# Design review: a nanobody against a BppU N-terminal domain-containing protein

The target is a BppU N-terminal domain-containing protein, possibly a single domain of it, and the binder is a 124-residue nanobody.

Target sequence: MDSLRYVIGERKYVRLFVYSYKNEPFYVRAAEYELLNPAGEIETSGTCDVTAVENGTNILVLVEPKLEGTYTLKIDYDIGEEHLKKSVEIEVVADD

Starting nanobody: QVKLEESGGGLVQAGGSLRLSCAASERLFSSYYVAWFRQAPGAEREFVAVISWSGGSTYYADSVKGRFTISRDNAKVTVYLQMNNLKREDTAVYFCAVFEADDKGFLFENDGYWGQGTQVTVSS

Structure prediction before any mutation:
């Protein structure tokens, strides 16, 4: 599993695409995020942008990390009666 | 890290067939899933088909159901995508990806180990 890579100073979307491959209807709702910096402190938080498309759902978070190091993006979301969680690592490197 | 090598792409006329292969660099565990995705120019990457490594359970996107067949060869550590009755809409770069587990029937794109892709072009 690869982590996402940013260069310090970048501002770009993290896109998590969710495929429901068993051909069952689903709807992602109440998607919220916390972006934790390398010290484990919340740098930003908010509601994710959620867009349904033909073969799945985009969960988008615009991320502009302020520090170099390993960030953790935590996403909480609902599908049906289930409350689900996803964590994504983001490696932020120096601008050479 | 699992490395994947796709092959079998090319130019084919509408109505024709191609078989894609995805060879893995090391053994895959029974809990793993192997999927094919595709991306047309200017479009989002989309799911095509998935097979569980353990028992050959398969699932297909509605747009390819009945035309495409995913299969595996355990001894060669290879997954195949047989594509029949190809249409111009099937033109895309096809990627294989390995997922170490699914999230209760969901695959998150960023959890996958992705191949480099192979071009499929369907002419009229």
């Amino acid at each position: 599993m690869d982590s996402l890579r940013y260069v310090i100073g970048e501002r770009k979307y993290v896109r998590l695409f969710v495929y429901s491959y068993k051909n069952e209807p689903f709807y992602v709702r109440a998607a919220e995020y916390e972006l934790l910096n390398p010290a484990g402190e919340i740098e930003t938080s908010g509601t994710c942008d959620v867009t349904a498309v033909e073969n799945g759902t985009n969960i988008l978070v615009l991320v502009e990390p302020k520090l170099e190091g390993t960030y953790t993006l935590k996403i909480d979301y609902d599908i049906g009666e289930e409350h689900l969680k996803k964590s994504v690592e983001i490696e932020v490197v120096a601008d050479d | 890290q699992v490395k994947l090598e796709e092959s079998g792409g090319g130019l084919v006329q509408a109505g024709g067939s191609l078989r894609l292969s995805c060879a893995a660099s090391e053994r895959l565990f029974s809990s793993y899933y192997v999927a094919w995705f595709r991306q047309a120019p200017g479009a989002e990457r989309e799911f095509v088909a998935v097979i569980s490594w353990s028992g050959g359970s398969t699932y297909y996107a509605d747009s390819v159901k009945g035309r495409f067949t995913i299969s595996r060869d355990n001894a060669k550590v290879t997954v195949y995508l047989q594509m029949n009755n190809l249409k111009r809409e099937d033109t895309a770069v096809y990627f294989c990806a390995v997922f170490e587990a699914d999230d209760k029937g969901f695959l998150f794109e960023n959890d996958g180990y992705w191949g480099q892709g192979t071009q499929v072009t369907v002419s009229s």

The site centres on the target strand from Y13 to S20 and the following loop, which carries Y21 and K22. Beside it, target V18, F26, Y77, I79 and L84 form a hydrophobic patch bordered by E82 and K86. The starting nanobody pairs its CDR3 backbone with target F17, Y19 and Y21, while its framework and CDR2 cover the two tyrosines.

Numbering runs sequentially along each chain and follows no antibody scheme. Each design is built on, and compared with, the best so far, called the reference. All structures are computed rather than measured, so read every binding effect as a prediction.

## 1. Y33G/G105L/D111S

Against the reference, Y33G/G105L/D111S is predicted to bind more weakly. Originally, binder Y33 grazes target Y21, G105 makes a backbone hydrogen bond with that tyrosine, and D111 forms a salt bridge with target K86. The variant has no reliable pose. Losing the charge or the flexibility of G105 could matter, but the substitutions cannot be judged separately.

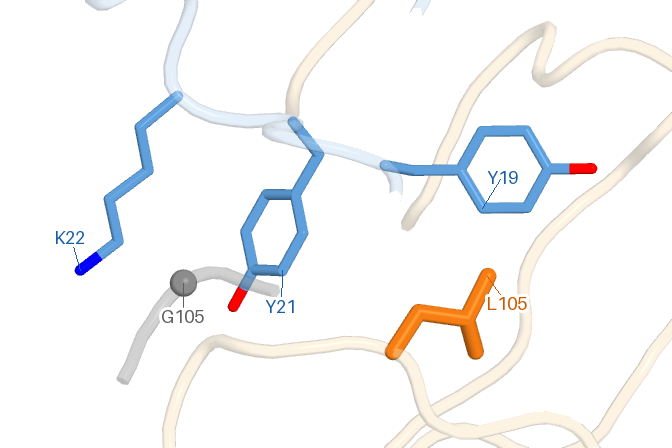
G105L laid onto the reference pose near target Y19, Y21 and K22, with the old side chain gray, the new one orange and target residues blue. Only one of the repeated predictions is pictured each time, with dashes for its possible hydrogen bonds; a bond that most other predictions lack is treated as absent in the text.

## 2. F106R

For the F106R variant, predicted binding stays about the same. In CDR3, F106 rests against target V18, F26 and I79. Arginine keeps those contacts and adds a salt bridge to target E82, while binder F108 gains target L84. The new charge pair may simply offset the loss of the ring.

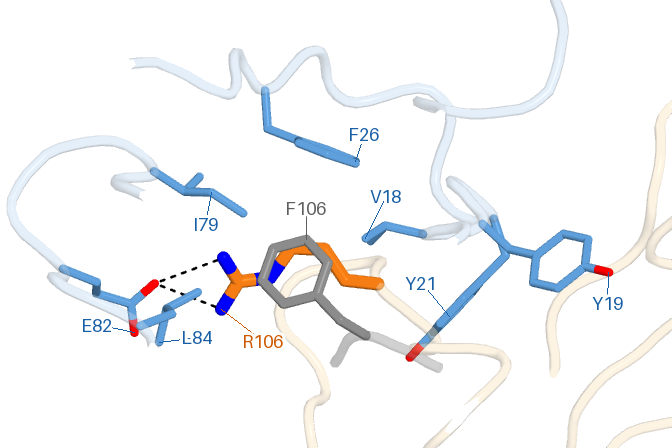
F106R among target V18, F26, I79 and E82.

## 3. D102E

Introduce D102E and predicted binding declines. D102, in CDR3, only brushes target Y21, and with the longer glutamate the nanobody cannot be placed with confidence. So marginal a contact does not explain the decline.

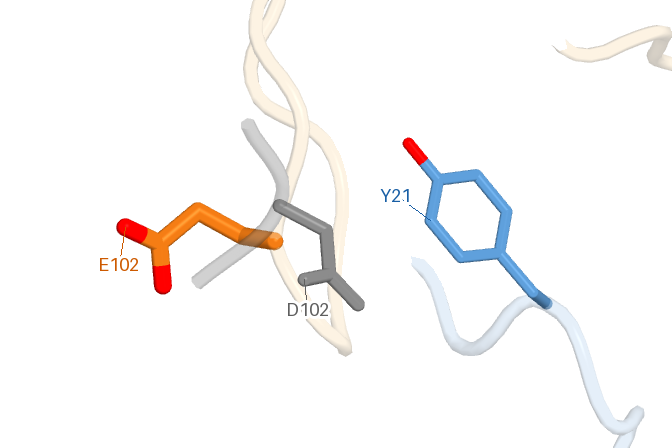
D102E with target Y21.

## 4. Y33L

Modelled with the target, Y33L appears to be a far stronger binder. In CDR1, leucine packs against target Y21, which the tyrosine hardly reached. Binder D103 and G105 gain hydrogen bonds to the same residue and F106 gains target L84, although binder N110 leaves target L16. Leucine's shape plausibly lets target Y21 settle between the loops. Y33L is carried forward.

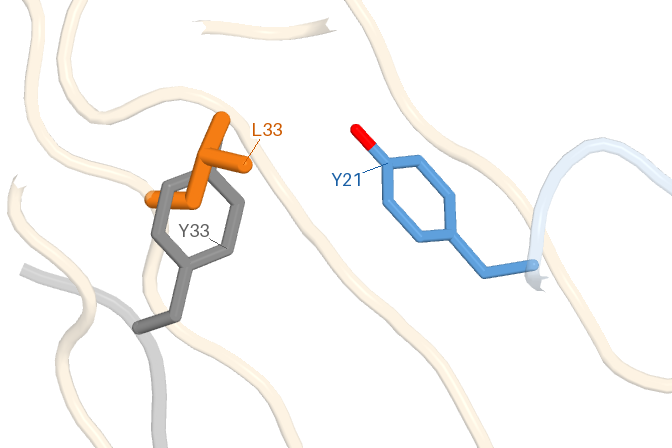
Y33L beside target Y21.

## 5. F106R

Applied to the L33 reference, F106R is predicted to be strongly detrimental. Here F106 contacts target V18, Y77, I79 and L84. Arginine bridges to target E82 but retains only V18 from that patch, and binder D103 loses its bonds to target Y21 and K22. The ring seems better seated in this background and therefore costlier to replace.

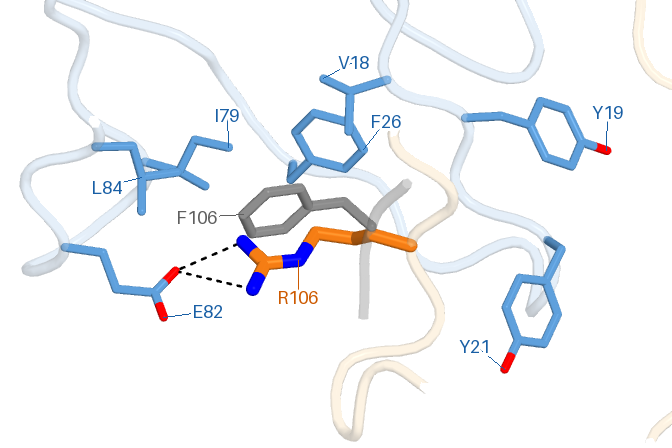
F106R with target V18, I79, E82 and L84.

## 6. L107F

L107F marks a large predicted regression from the reference. Binder L107 pairs with the backbone of target Y19 and leans on Y21. Phenylalanine preserves the pairing but moves its packing to Y19. Binder F47 makes the same switch, and E44 loses its salt bridge to target R15. A rigid ring probably fits poorly around target Y21.

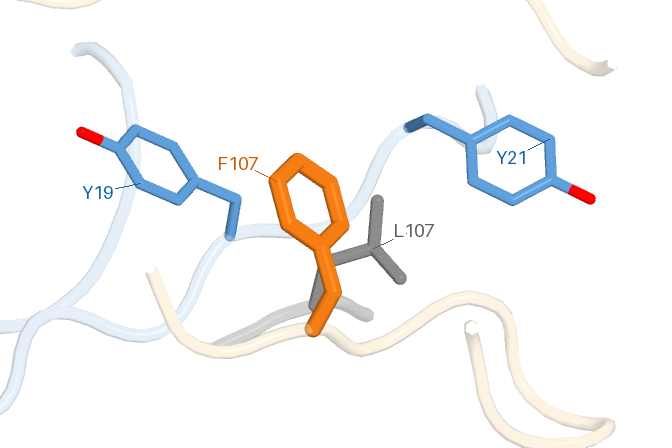
L107F beside target Y19 and Y21.

## 7. D102E

Compared with the L33 reference, D102E is predicted to bind more strongly. Either acid only skims target Y21, and binder E109 loses its salt bridge to target R15, so the contacts do not account for the gain. A substitution that hurt the starting nanobody is now kept, making the reference Y33L/D102E.

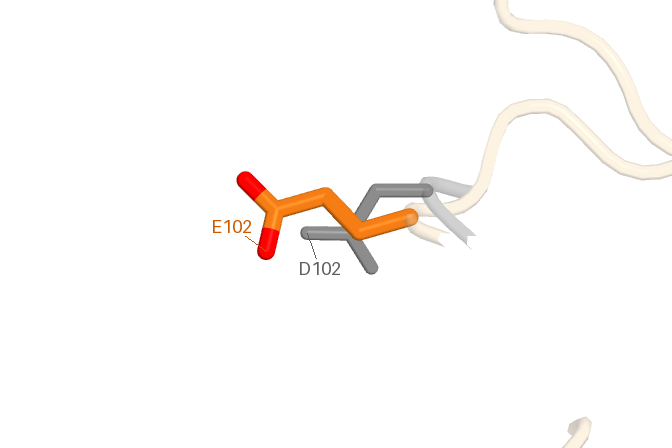
D102E, with no target residue near enough to draw.

## 8. F106R

With F106R on this reference, binding is expected to deteriorate. Arginine again reaches target E82 and holds F26 and I79, but gives up the ring's contacts with V18, Y77 and L84. Binder L33 also comes off target Y21. The salt bridge apparently does not repay the lost packing.

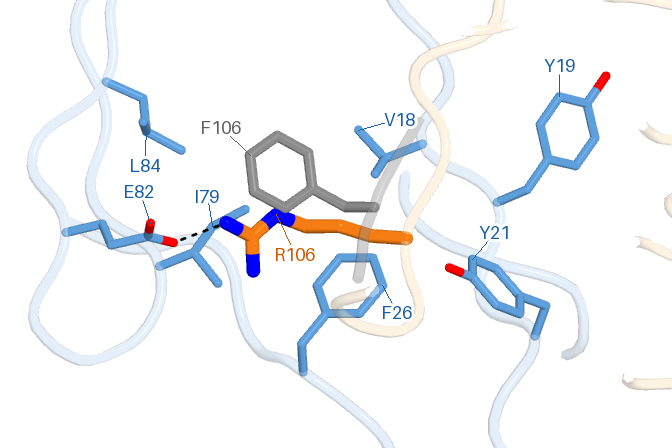
F106R near target V18, F26, I79, E82 and L84.

## 9. N110M

Introduce N110M and the result is a steep decline in predicted binding. N110, in CDR3, hydrogen-bonds to target K86, whereas methionine lies against target R15 in a shifted pose. Binder F37 loses target Y19, and binder D103 loses bonds to target Y21 and K22. In this setting, methionine seems to remove a polar anchor without finding a hydrophobic seat.

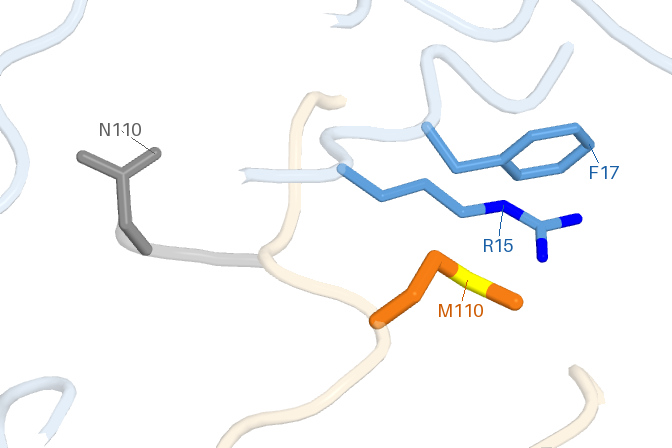
N110M near target R15 and F17, with the old binder laid onto the new pose.

## 10. L107Y

The modelled L107Y variant looks like a much weaker binder. Leucine supplies backbone pairing with target Y19 and packing against Y21, while tyrosine yields no dependable pose. Together with L107F, this suggests that the position accommodates aromatic rings poorly.

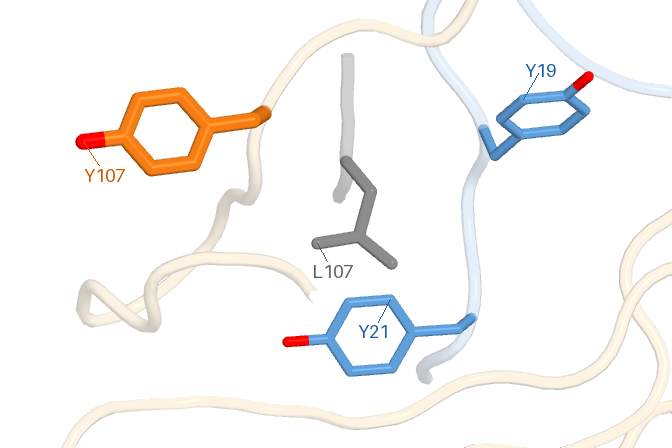
L107Y laid onto the reference pose beside target Y19 and Y21.

## 11. Y59F/G105K/F106Q

In this nanobody, Y59F/G105K/F106Q is predicted to be very damaging. In CDR2, F59 keeps target Y21 and K22 and adds N23. Binder K105 trades glycine's hydrogen bonds with target Y21 for a salt bridge to E82, and binder Q106 retains only V18 and I79 of the target patch. Binder D103 also releases target Y21 and K22. Lost pairing and reduced packing are both plausible causes, though neither is isolated.

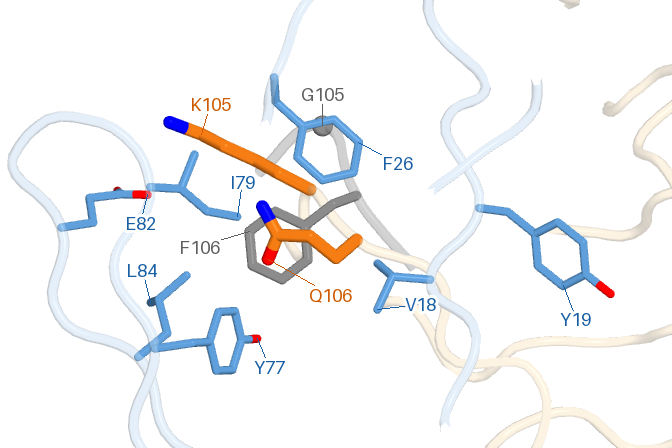
F106Q and G105K with target V18, F26, Y77, I79, E82 and L84.

## 12. F106R/L107M/N110M

F106R/L107M/N110M registers as a predicted improvement on the reference. The pose shifts, and R106 gives up target Y77 and L84 but keeps V18, F26 and I79 and bridges to E82. Binder M107 preserves the backbone pairing and touches both target Y19 and Y21. Binder M110 exchanges the hydrogen bond to target K86 for hydrophobic contact with L16 and V88.

Elsewhere, binder F99 gains target F17 and binder E102 bonds to target Y77, while D103 lets go of the target loop. F106R and N110M each hurt this reference alone, so the gain appears cooperative. Flexible M107 may permit the rearrangement, but it is not tested alone. All three substitutions are carried forward.

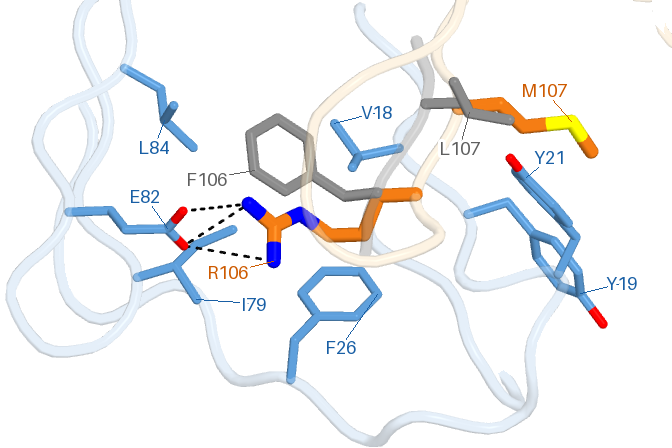
F106R and L107M with target V18, Y19, Y21, F26, I79 and E82.

## 13. R106K

Set against the new reference, R106K is predicted to be far weaker. Lysine keeps target V18, F26 and I79 and adds S20, but the salt bridge to E82 disappears. Positive charge alone seems insufficient: arginine's longer reach and broad guanidinium group may let it span both the patch and the acid.

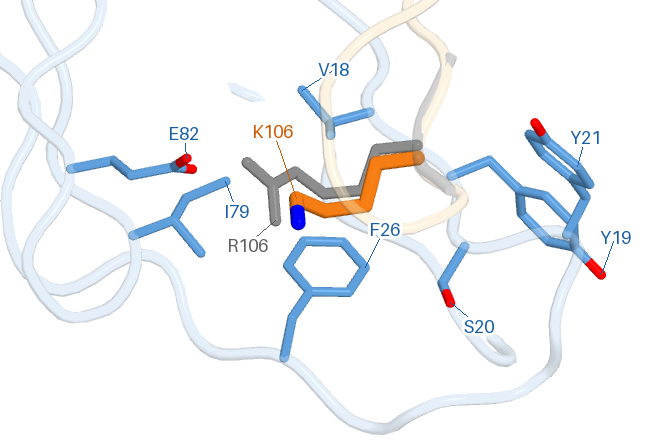
R106K among target V18, S20, F26, I79 and E82.

## 14. F99Y/G105Y/R106Y

For F99Y/G105Y/R106Y, computed binding deteriorates sharply. Binder Y105 abandons the backbone bond with target Y21 and occupies the hydrophobic patch. Binder Y106 leaves that patch and target E82 to pair with Y19, previously the partner of binder M107. Position 99 moves from target F17 to M1, and binder F47 and V50 lose target Y21. CDR3 appears to slip out of register, though no single substitution can be blamed.

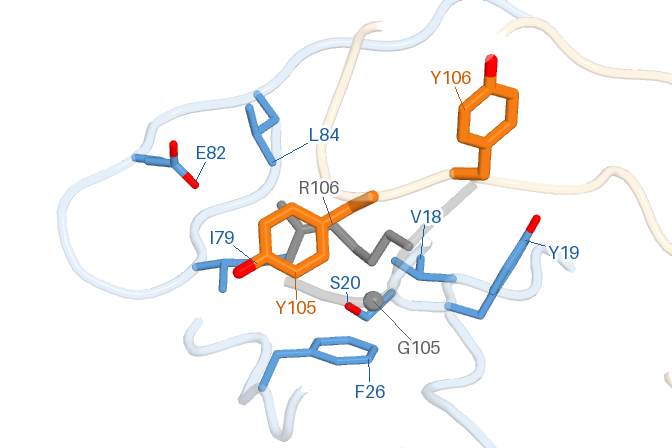
R106Y and G105Y near target Y19, F26, I79 and E82, with the old binder laid onto the new pose.

## 15. E100M/G105L/D111L

Introducing E100M/G105L/D111L brings a large drop in predicted binding. In the reference, E100 scarcely meets target M1, G105 pairs with target Y21, and binder D111 hydrogen-bonds to the backbone of target R15 while touching L4 and V14. No credible pose emerges for the variant. Positions 105 and 111 have more to lose, but their effects are not separated.

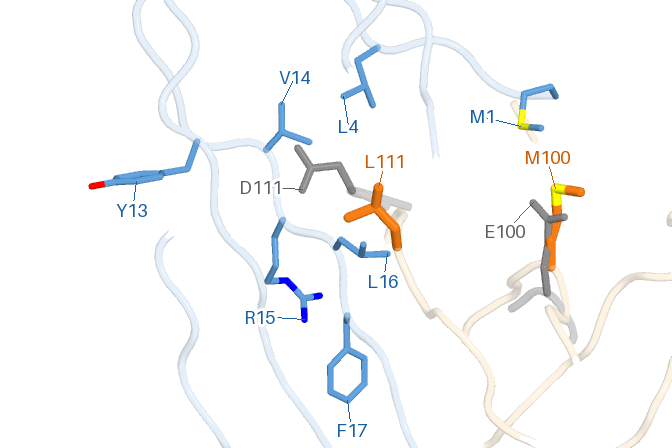
D111L and E100M laid onto the reference pose near target M1, L4, V14 and R15.

## 16. E102D/K104Y/M110P

As modelled, E102D/K104Y/M110P seems a far weaker binder. By now E102 bonds to target Y77 and K86, binder K104 rests on target E82, and M110 covers target L16 and V88. The variant's placement is uncertain. Aspartate may fall short of its partners, and proline may distort the paired backbone, but either explanation is conjecture.

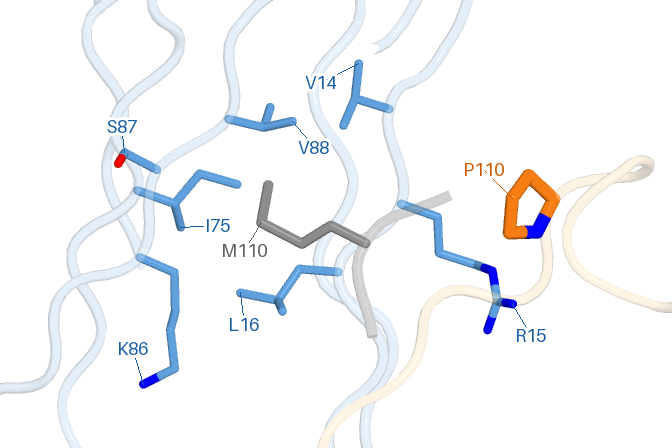
M110P laid onto the reference pose near target L16, K86 and V88.

## 17. E109F

Applied to this binder, E109F is predicted to be highly detrimental. E109 pairs with the backbone of target F17, packs against that residue and forms a salt bridge with target R15. With phenylalanine there is no trustworthy pose. A ring cannot replace the charge pair and may also crowd the strand.

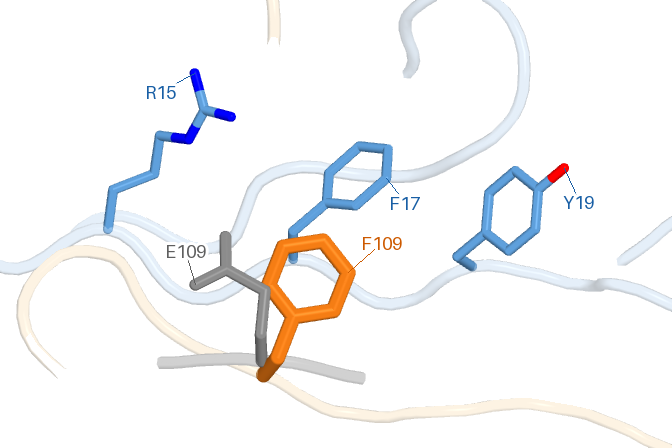
E109F with target R15, F17 and Y19.

## 18. L33I

L33I amounts to a major predicted step back from the reference. Leucine sits against target Y21, whereas isoleucine makes no consistent target contact. Binder F99, E102 and M110 also lose interactions with target F17, K86 and L16, respectively. The two side chains are isomers, so the likely issue is shape, with isoleucine branching closer to the backbone.

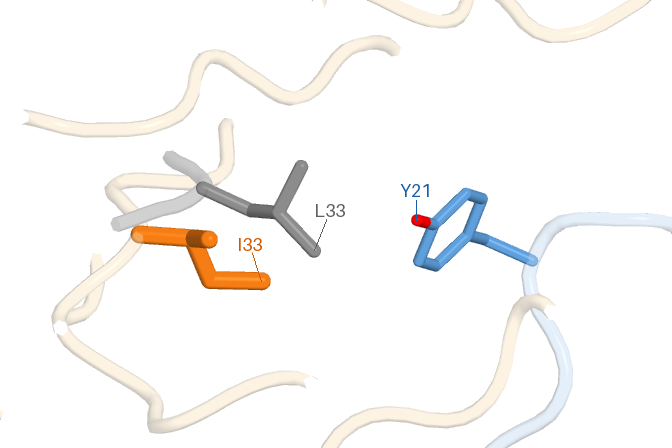
L33I beside target Y21.

## 19. R106G

Relative to the reference, R106G is predicted to bind much more weakly. Glycine removes the side chain that covers target V18, F26 and I79 and reaches E82, and the complex has no well-defined pose. An uncovered patch and a looser CDR3 are both plausible causes.

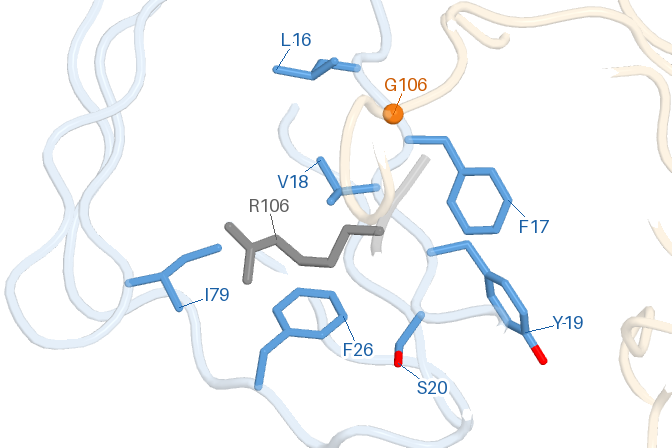
R106G laid onto the reference pose near target V18, F26 and I79.

## The resulting nanobody

The best design overall is design 12, which carries Y33L/D102E/F106R/L107M/N110M. It is predicted to bind far better than the starting nanobody, and its interface is modelled with confidence.

Final sequence: QVKLEESGGGLVQAGGSLRLSCAASERLFSSYLVAWFRQAPGAEREFVAVISWSGGSTYYADSVKGRFTISRDNAKVTVYLQMNNLKREDTAVYFCAVFEAEDKGRMFEMDGYWGQGTQVTVSS

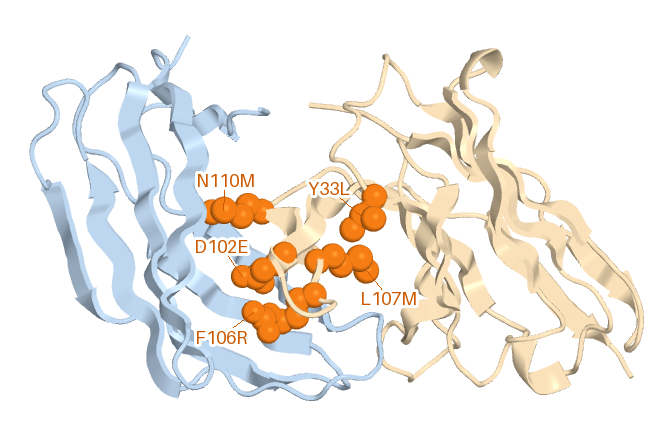
The final complex, with the target pale blue, the binder pale orange and side chains that differ from the start as orange spheres.

## What this target wants from a binder

The predictions favor a CDR3 that runs along the target strand, with binder positions 105, 107, 109 and 111 pairing with the backbone of target Y21, Y19, F17 and R15. They also favor enclosing target Y21 with binder F47, V50, Y59 and a leucine at 33.

Position 106 should cover the hydrophobic patch. Phenylalanine serves with L107 and N110, while arginine, which also reaches target E82, comes out ahead only alongside methionines at 107 and 110. In that arrangement, M110 covers target L16 and V88, and glutamates at binder 102 and 109 meet target K86 and R15.

The predictions disfavor aromatic rings at 107, phenylalanine at 109, isoleucine at 33, and lysine or glycine at 106. Glycine is the cautious choice at 105, since every design replacing it fares worse, although always with other substitutions present. Retest substitutions when the background changes, because D102E, F106R and N110M each fare differently depending on what accompanies them.